# Nanobody mutations at the interface with an HxlR family transcriptional regulator

The target was an HxlR family transcriptional regulator from Pseudomonadota.

Target sequence: MEMPLRPTVLPDCTGVGDVLSRIGDKWSVQIIVVLHDSAQRFNGVKRGVPGISQQMLTRTLRNLERDGLVDRTVRASKPPQVEYVLTPLGRSLAGPVRALAAWAIEHRAAICDSRTTFDASEDENAHR

Starting nanobody (numbered sequentially, not by an antibody scheme): EVQLVESGGGLVQAGGSLRLSCVASGILISEYLMAWYRQPPGNERDWVATIYRDKTYYADSVKGRFTVSRDNAKNTLYLQMNSLEPEDTATYYCWDDFLEIWGQGTLVTVSS

Folding the sequences together gives this model.
Amino acid sequence: MEMPLRPTVLPDCTGVGDVLSRIGDKWSVQIIVVLHDSAQRFNGVKRGVPGISQQMLTRTLRNLERDGLVDRTVRASKPPQVEYVLTPLGRSLAGPVRALAAWAIEHRAAICDSRTTFDASEDENAHR
Amino acid sequence: EVQLVESGGGLVQAGGSLRLSCVASGILISEYLMAWYRQPPGNERDWVATIYRDKTYYADSVKGRFTVSRDNAKNTLYLQMNSLEPEDTATYYCWDDFLEIWGQGTLVTVSS
């Protein structure tokens, strides 16, 4: 009577794939890395993520906030200022994220070489 | 693209009142920390008042006399200034914490 699989489906939180999509987003990854070092104001994050637009940063920070990875706090200062910080959940993700980034940096050249070889092979096959 | 435009400055007698307005475009002031600063003639810009969500903050020199508020439907920030003193003479600026953008300023002169 046991059906082979019962999918674990939750509304809006449908499993590991959604989380992995967030982690695989290059903007989210870079923002998490920037905020791991310290709390930052919006423009501080923008300077730390080369090439990101204001609109993209705004959207990505909202998504990270919605996922509980980033929070906005009012810094107790005079005058008050708003800063972005990693939550405890967001900080727990920073380690895995940094490990993946380090792997990518270490192996980038080998991956590029493989792509060049593959693309050259594809071009010769296409001329057949 | 984002603009802050102040208005409502002018000449007023000591003890008088004035209300400044700052109309924002390109951002929603309801989402962000907004502030008023002032620059007295020949001096640096000084923080005056801040509003963020349901909280307001004031510099000691204006506490009890000035009130910051906003109208989210009009996307407008206000500064109500009561019991004005000659030392309140300054150019008043609206400031957006999110993008760190200034308005052009509006001059307030308090005569004795």

All structures and binding outcomes were computed, and none was tested experimentally.

## 1. Mutant E31A/Y58N/F98L

With E31A/Y58N/F98L, predicted affinity fell far below that of the starting design, which remained the reference. No reliable complex was obtained. In the reference, CDR1 residue E31 formed a salt bridge with target R62 and a backbone hydrogen bond to target R72. Binder Y58 only grazed target K78, while F98 in CDR3 lay against target F42. Alanine cannot form the salt bridge and leucine offers less surface than phenylalanine, so either could have contributed.

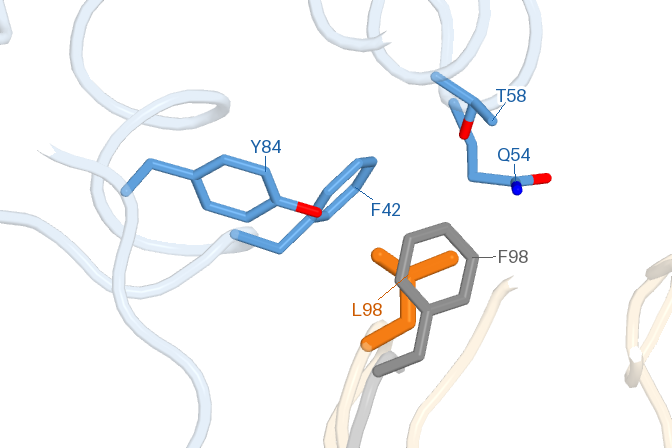
F98L beside target F42, Q54, T58 and Y84, with the old side chain gray, the new one orange and target residues blue. In every panel, a dashed line is a polar contact in that particular model; a bond that most other predictions lack is treated as absent in the text.

## 2. Mutant L33Q/Y52F/Y57V

There was reason to expect that L33Q/Y52F/Y57V made binding much weaker, and no dependable pose emerged. Binder L33 had covered target P80, Q81 and V82, while in CDR2, Y52 had met target V74 and V82 and Y57 had rested on target P80. A polar glutamine and a short valine may have suited this largely nonpolar patch poorly.

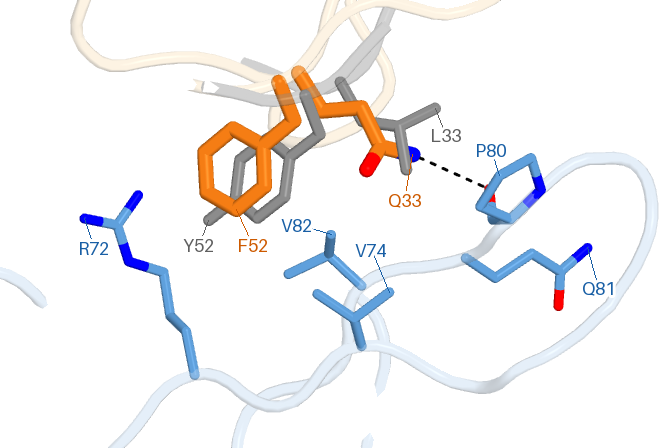
L33Q and Y52F with target R72, V74, P80, Q81 and V82.

## 3. Mutant Y57F/F98Y/L99I

Carrying Y57F/F98Y/L99I, the binder was predicted to interact far more weakly than the reference and could not be placed reliably. The first two mutations removed a hydroxyl near target P80 and added one near target F42. In CDR3, L99 had contacted target F42 and Q54, with a backbone hydrogen bond to N43. Isoleucine branches closer to the backbone and may have disturbed that fit, although no mutation was isolated.

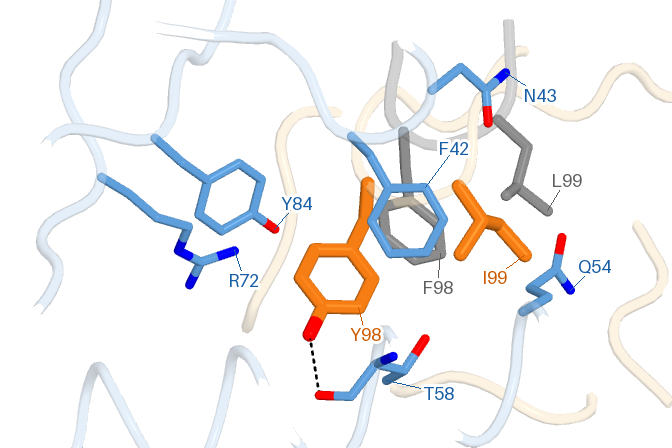
F98Y and L99I with target F42, N43, Q54, T58, R72 and Y84.

## 4. Mutant Y52W/Y57L/L99H

Applied to this binder, Y52W/Y57L/L99H was predicted to be detrimental. W52 reached target R72 and kept V74 but left V82, L57 stayed on target P80, and binder L33 lost target Q81. H99 retained target F42 and Q54, exchanging the backbone hydrogen bond to N43 for a hydrogen bond to T58. Binder F98 gained target R72, and E100 gained target N43. These additions may not have compensated for poorer packing around target P80 to V82.

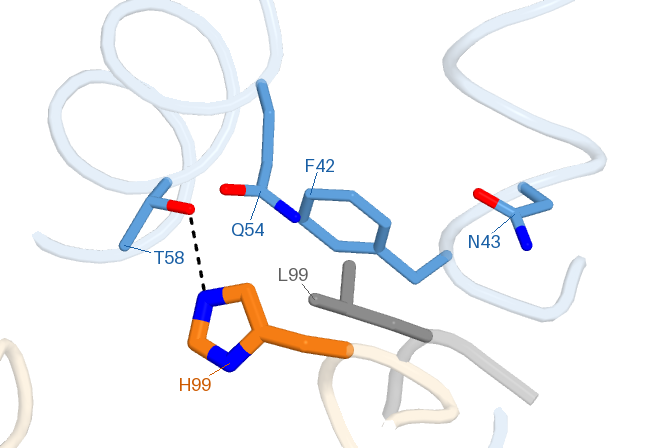
L99H with target F42, N43, Q54 and T58.

## 5. Mutant Y57F/F98E/L99F

With Y57F/F98E/L99F, predicted affinity increased, and this mutant became the reference. F57 still rested on target P80, so that contact needed no hydroxyl. E98 kept target F42 and added both packing and a hydrogen bond with target Y84, a strand residue. F99 lay against target F42 and Q54 without the backbone bond to N43, and binder R53 gained a salt bridge with target E65. The new polar contacts and the larger surface at position 99 plausibly helped, but their shares were unresolved.

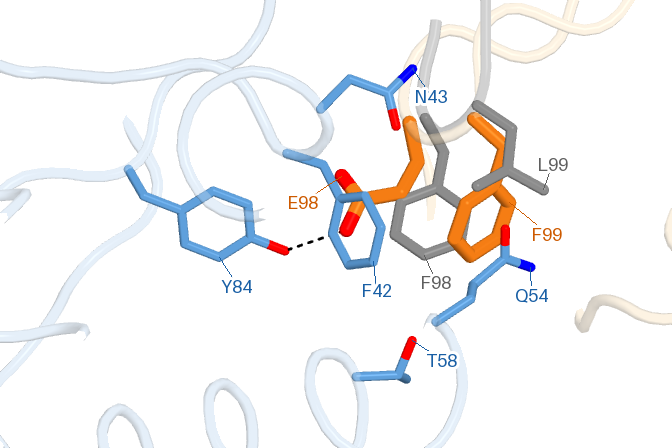
L99F and F98E with target F42, N43, Q54, T58 and Y84.

## 6. Mutant L33F/Y52E/E98V

Much weaker binding was expected from L33F/Y52E/E98V, which yielded no credible complex. Valine could not preserve the hydrogen bond from binder E98 to target Y84. Y52E put a charge where a ring had met target V74 and V82, and L33F may have crowded target P80 to V82.

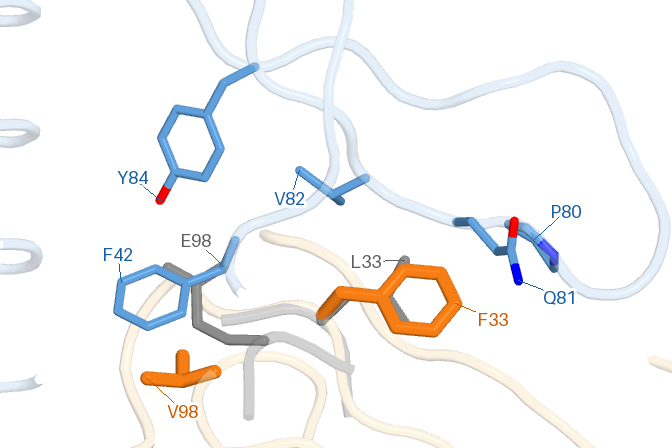
E98V and L33F, overlaid on the earlier design's pose, with target F42, P80, Q81, V82 and Y84.

## 7. Mutant R53I/F57L/D97S

Carrying R53I/F57L/D97S, the binder had a far weaker modelled interaction than the reference, and its placement was uncertain. CDR3 residue D97 had held target R41 through a salt bridge and a backbone hydrogen bond, and had also bonded to the backbone of target V82. Serine lacks the charge that this arrangement probably needs. R53I also ruled out the salt bridge with target E65, and F57L removed a ring from target P80.

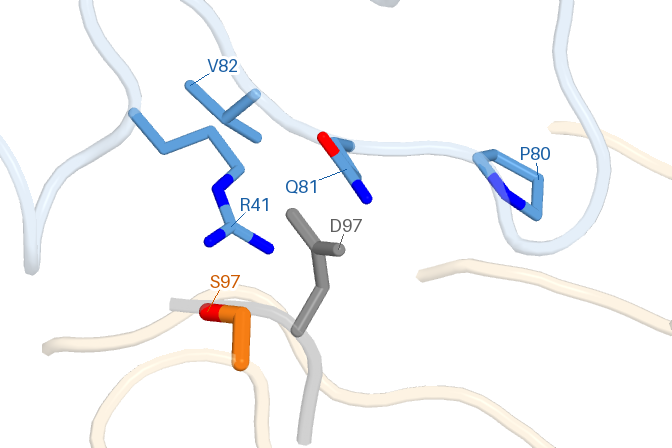
D97S with target R41, P80, Q81 and V82.

## 8. Mutant E31D/Y52Q/R53W

E31D/Y52Q/R53W was predicted to be highly detrimental, with no well-defined binding mode. Aspartate kept the charge of binder E31 but may have been too short to reach target R62. Y52Q placed a polar group by target V74 and V82. R53W removed a positive charge near target R72, but any relief of repulsion came at the cost of pairing with target E65.

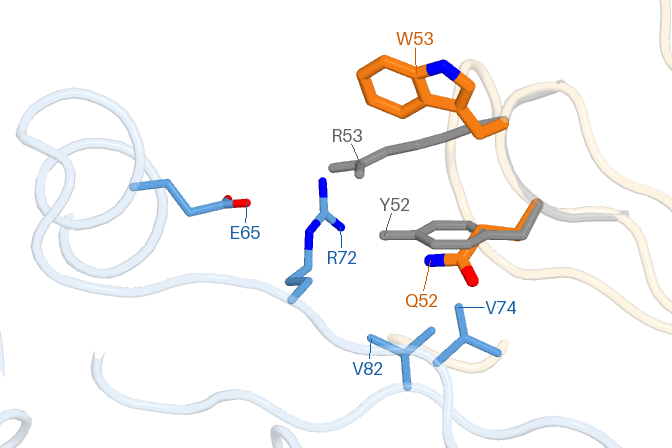
Y52Q and R53W, overlaid on the earlier design's pose, with target E65, R72, V74 and V82.

## 9. Mutant Y32F/F99Y/E100Y

With Y32F/F99Y/E100Y, computed affinity dropped sharply and no pose could be trusted. Y32 in CDR1 had only brushed target T58 and R72. The CDR3 mutations looked more consequential: E100Y removed the charge that paired with target R41, and F99Y added a hydroxyl to the ring facing target F42 and Q54.

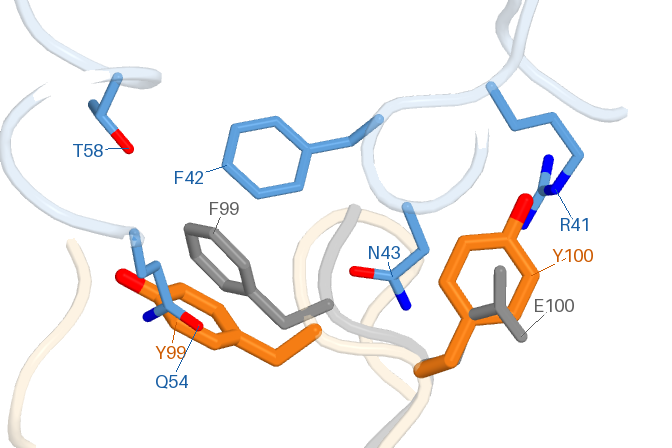
F99Y and E100Y, overlaid on the earlier design's pose, with target R41, F42, N43, Q54 and T58.

## 10. Mutant F57L/D97G/F99Y

There was reason to expect that F57L/D97G/F99Y weakened binding. L57 remained on target P80, but G97 lost the bonds to target R41 and V82, keeping only a marginal contact with the latter. Y99 retained its packing and added hydrogen bonds with target N43 and T58. Binder Y52 and E98 gained polar contacts with target R72, while L33 lost target Q81, Y52 lost V82 and R53 lost E65. The new bonds apparently did not replace those anchored by D97 and the surrounding packing.

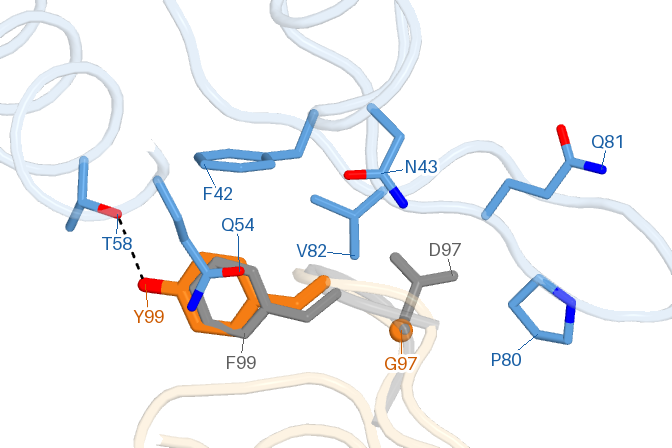
F99Y and D97G with target F42, N43, Q54, T58, P80, Q81 and V82.

## 11. Mutant D97E/E98K/F99Y

Carrying D97E/E98K/F99Y, the binder was predicted to interact much more weakly than the reference and could not be positioned with confidence. The longer glutamate at 97 may have been unable to engage target R41 and the V82 backbone together. E98K reversed the charge of the partner of target Y84, on an arginine-rich surface, and F99Y again added a hydroxyl near target Q54.

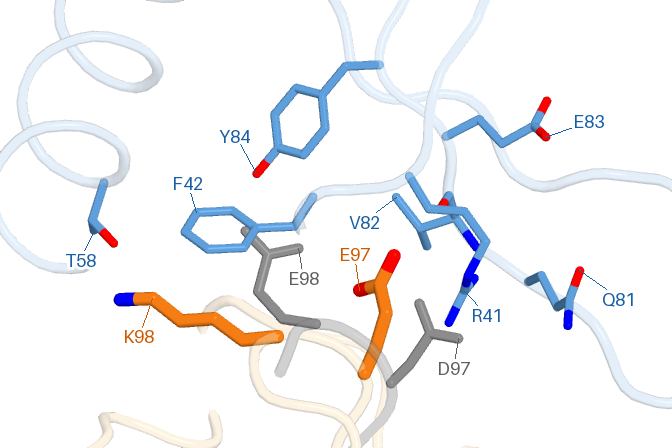
D97E and E98K, overlaid on the earlier design's pose, with target R41, F42, T58, Q81, V82, E83 and Y84.

## 12. Mutant Y32H/Y52F/E98Q

Applied to the reference, Y32H/Y52F/E98Q was predicted to be roughly neutral and was not carried forward. H32 made no persistent target contact. F52 kept target V74 and V82 and added R72, and framework residue Y37 reached target P79. Q98 kept target F42 and the hydrogen bond to Y84 but no longer packed against that tyrosine. The main contacts thus survived, though opposing effects could have cancelled.

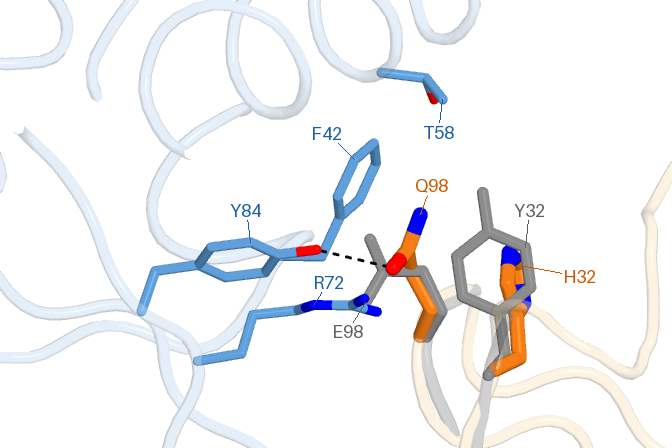
E98Q and Y32H with target F42, T58, R72 and Y84.

## 13. Mutant E98Q

With E98Q alone, predicted affinity stayed about the same, and the reference kept E98. Glutamine preserved the packing against target F42 and Y84 and the hydrogen bond to Y84. This suggested that length and hydrogen bonding mattered more here than negative charge.

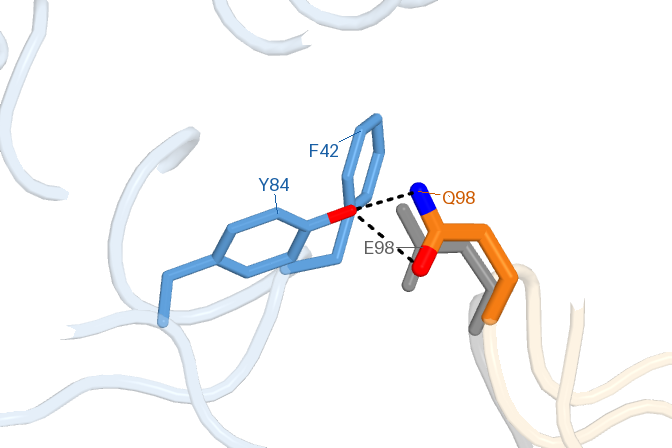
E98Q with target F42 and Y84.

## 14. Mutant Y32E/T50I/F99Y

Y32E/T50I/F99Y was expected to make binding far weaker, and the modelled pose was unreliable. T50 in CDR2 had sat against target P80, where the larger isoleucine may not have fitted. Y32E introduced a charge at a marginal contact with target T58 and R72. F99Y, facing target F42 and Q54, again appeared in a poorer mutant, but it was never tested alone.

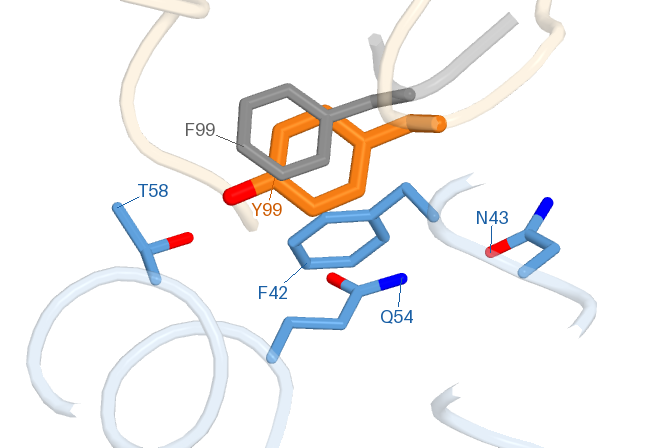
F99Y with target F42, N43, Q54 and T58.

## 15. Mutant Y32H

Carrying Y32H, the binder formed a stronger predicted interaction than the reference and replaced it. The tyrosine had skimmed target T58 and R72, whereas histidine made no lasting contact, so the contacts did not explain the gain. The absence of a gain in mutant 12 hinted that Y52F, alone or with E98Q, had offset it.

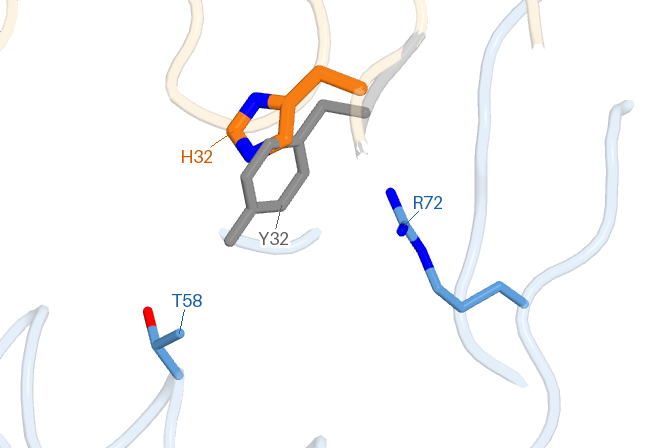
Y32H with target T58 and R72.

## 16. Mutant I29V/T50A/Y52W

Applied to the new reference, I29V/T50A/Y52W was predicted to be beneficial and was retained. Neither residue at CDR1 position 29 steadily contacted the target. A50 stayed against target P80, and W52 spanned target R72, V74 and V82, although binder L33 lost target Q81. Unlike in mutant 4, tryptophan kept V82. The smaller A50 or the ring at 57 may have helped it settle, but neither effect was isolated.

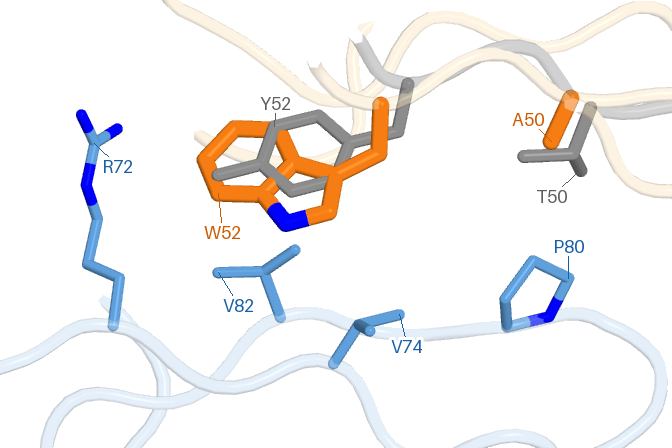
Y52W and T50A with target R72, V74, P80 and V82.

## Final design and target preferences

The best design overall was mutant 16, carrying I29V/Y32H/T50A/Y52W/Y57F/F98E/L99F relative to the start. Its predicted binding was far better than that of the starting nanobody, and its interface was modelled with confidence.

Final sequence: EVQLVESGGGLVQAGGSLRLSCVASGILVSEHLMAWYRQPPGNERDWVAAIWRDKTFYADSVKGRFTVSRDNAKNTLYLQMNSLEPEDTATYYCWDDEFEIWGQGTLVTVSS

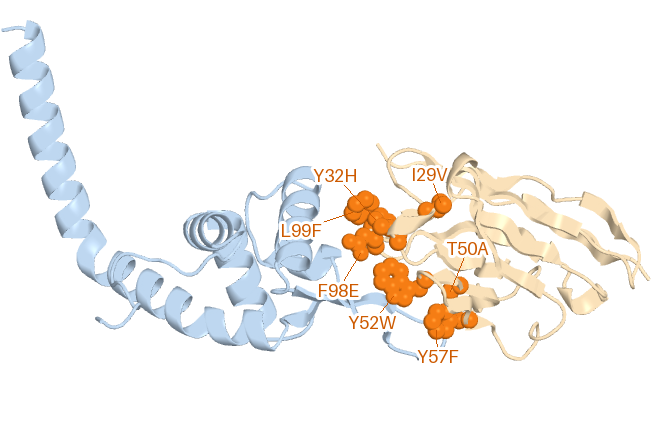
The whole final complex, with the target pale blue, the binder pale orange and side chains that differ from the start as orange spheres.

The predictions favored nonpolar cover for the target's V74 to V82 strands and loop. Binder L33, A50, W52 and F57 supplied it, supported by framework Y37 and W47 around target P79. Against target F42 and Q54, they favored phenylalanine at binder position 99, with glutamate or glutamine at 98 to hydrogen-bond to target Y84. Histidine was preferred to tyrosine at 32, for reasons the contacts did not reveal.

The favored design also matched the target's charges: binder D97 and E100 paired with target R41, E31 with R62, D60 with K78, and R53 with E65. Every mutant that altered E31, L33, R53, D97 or E100 fared worse, even with conservative exchanges. So did those with glutamate or glutamine at 52, leucine or valine at 57, isoleucine at 50 or tyrosine at 99. The predictions therefore argued for avoiding these changes, with the caveat that each was tested only alongside other mutations.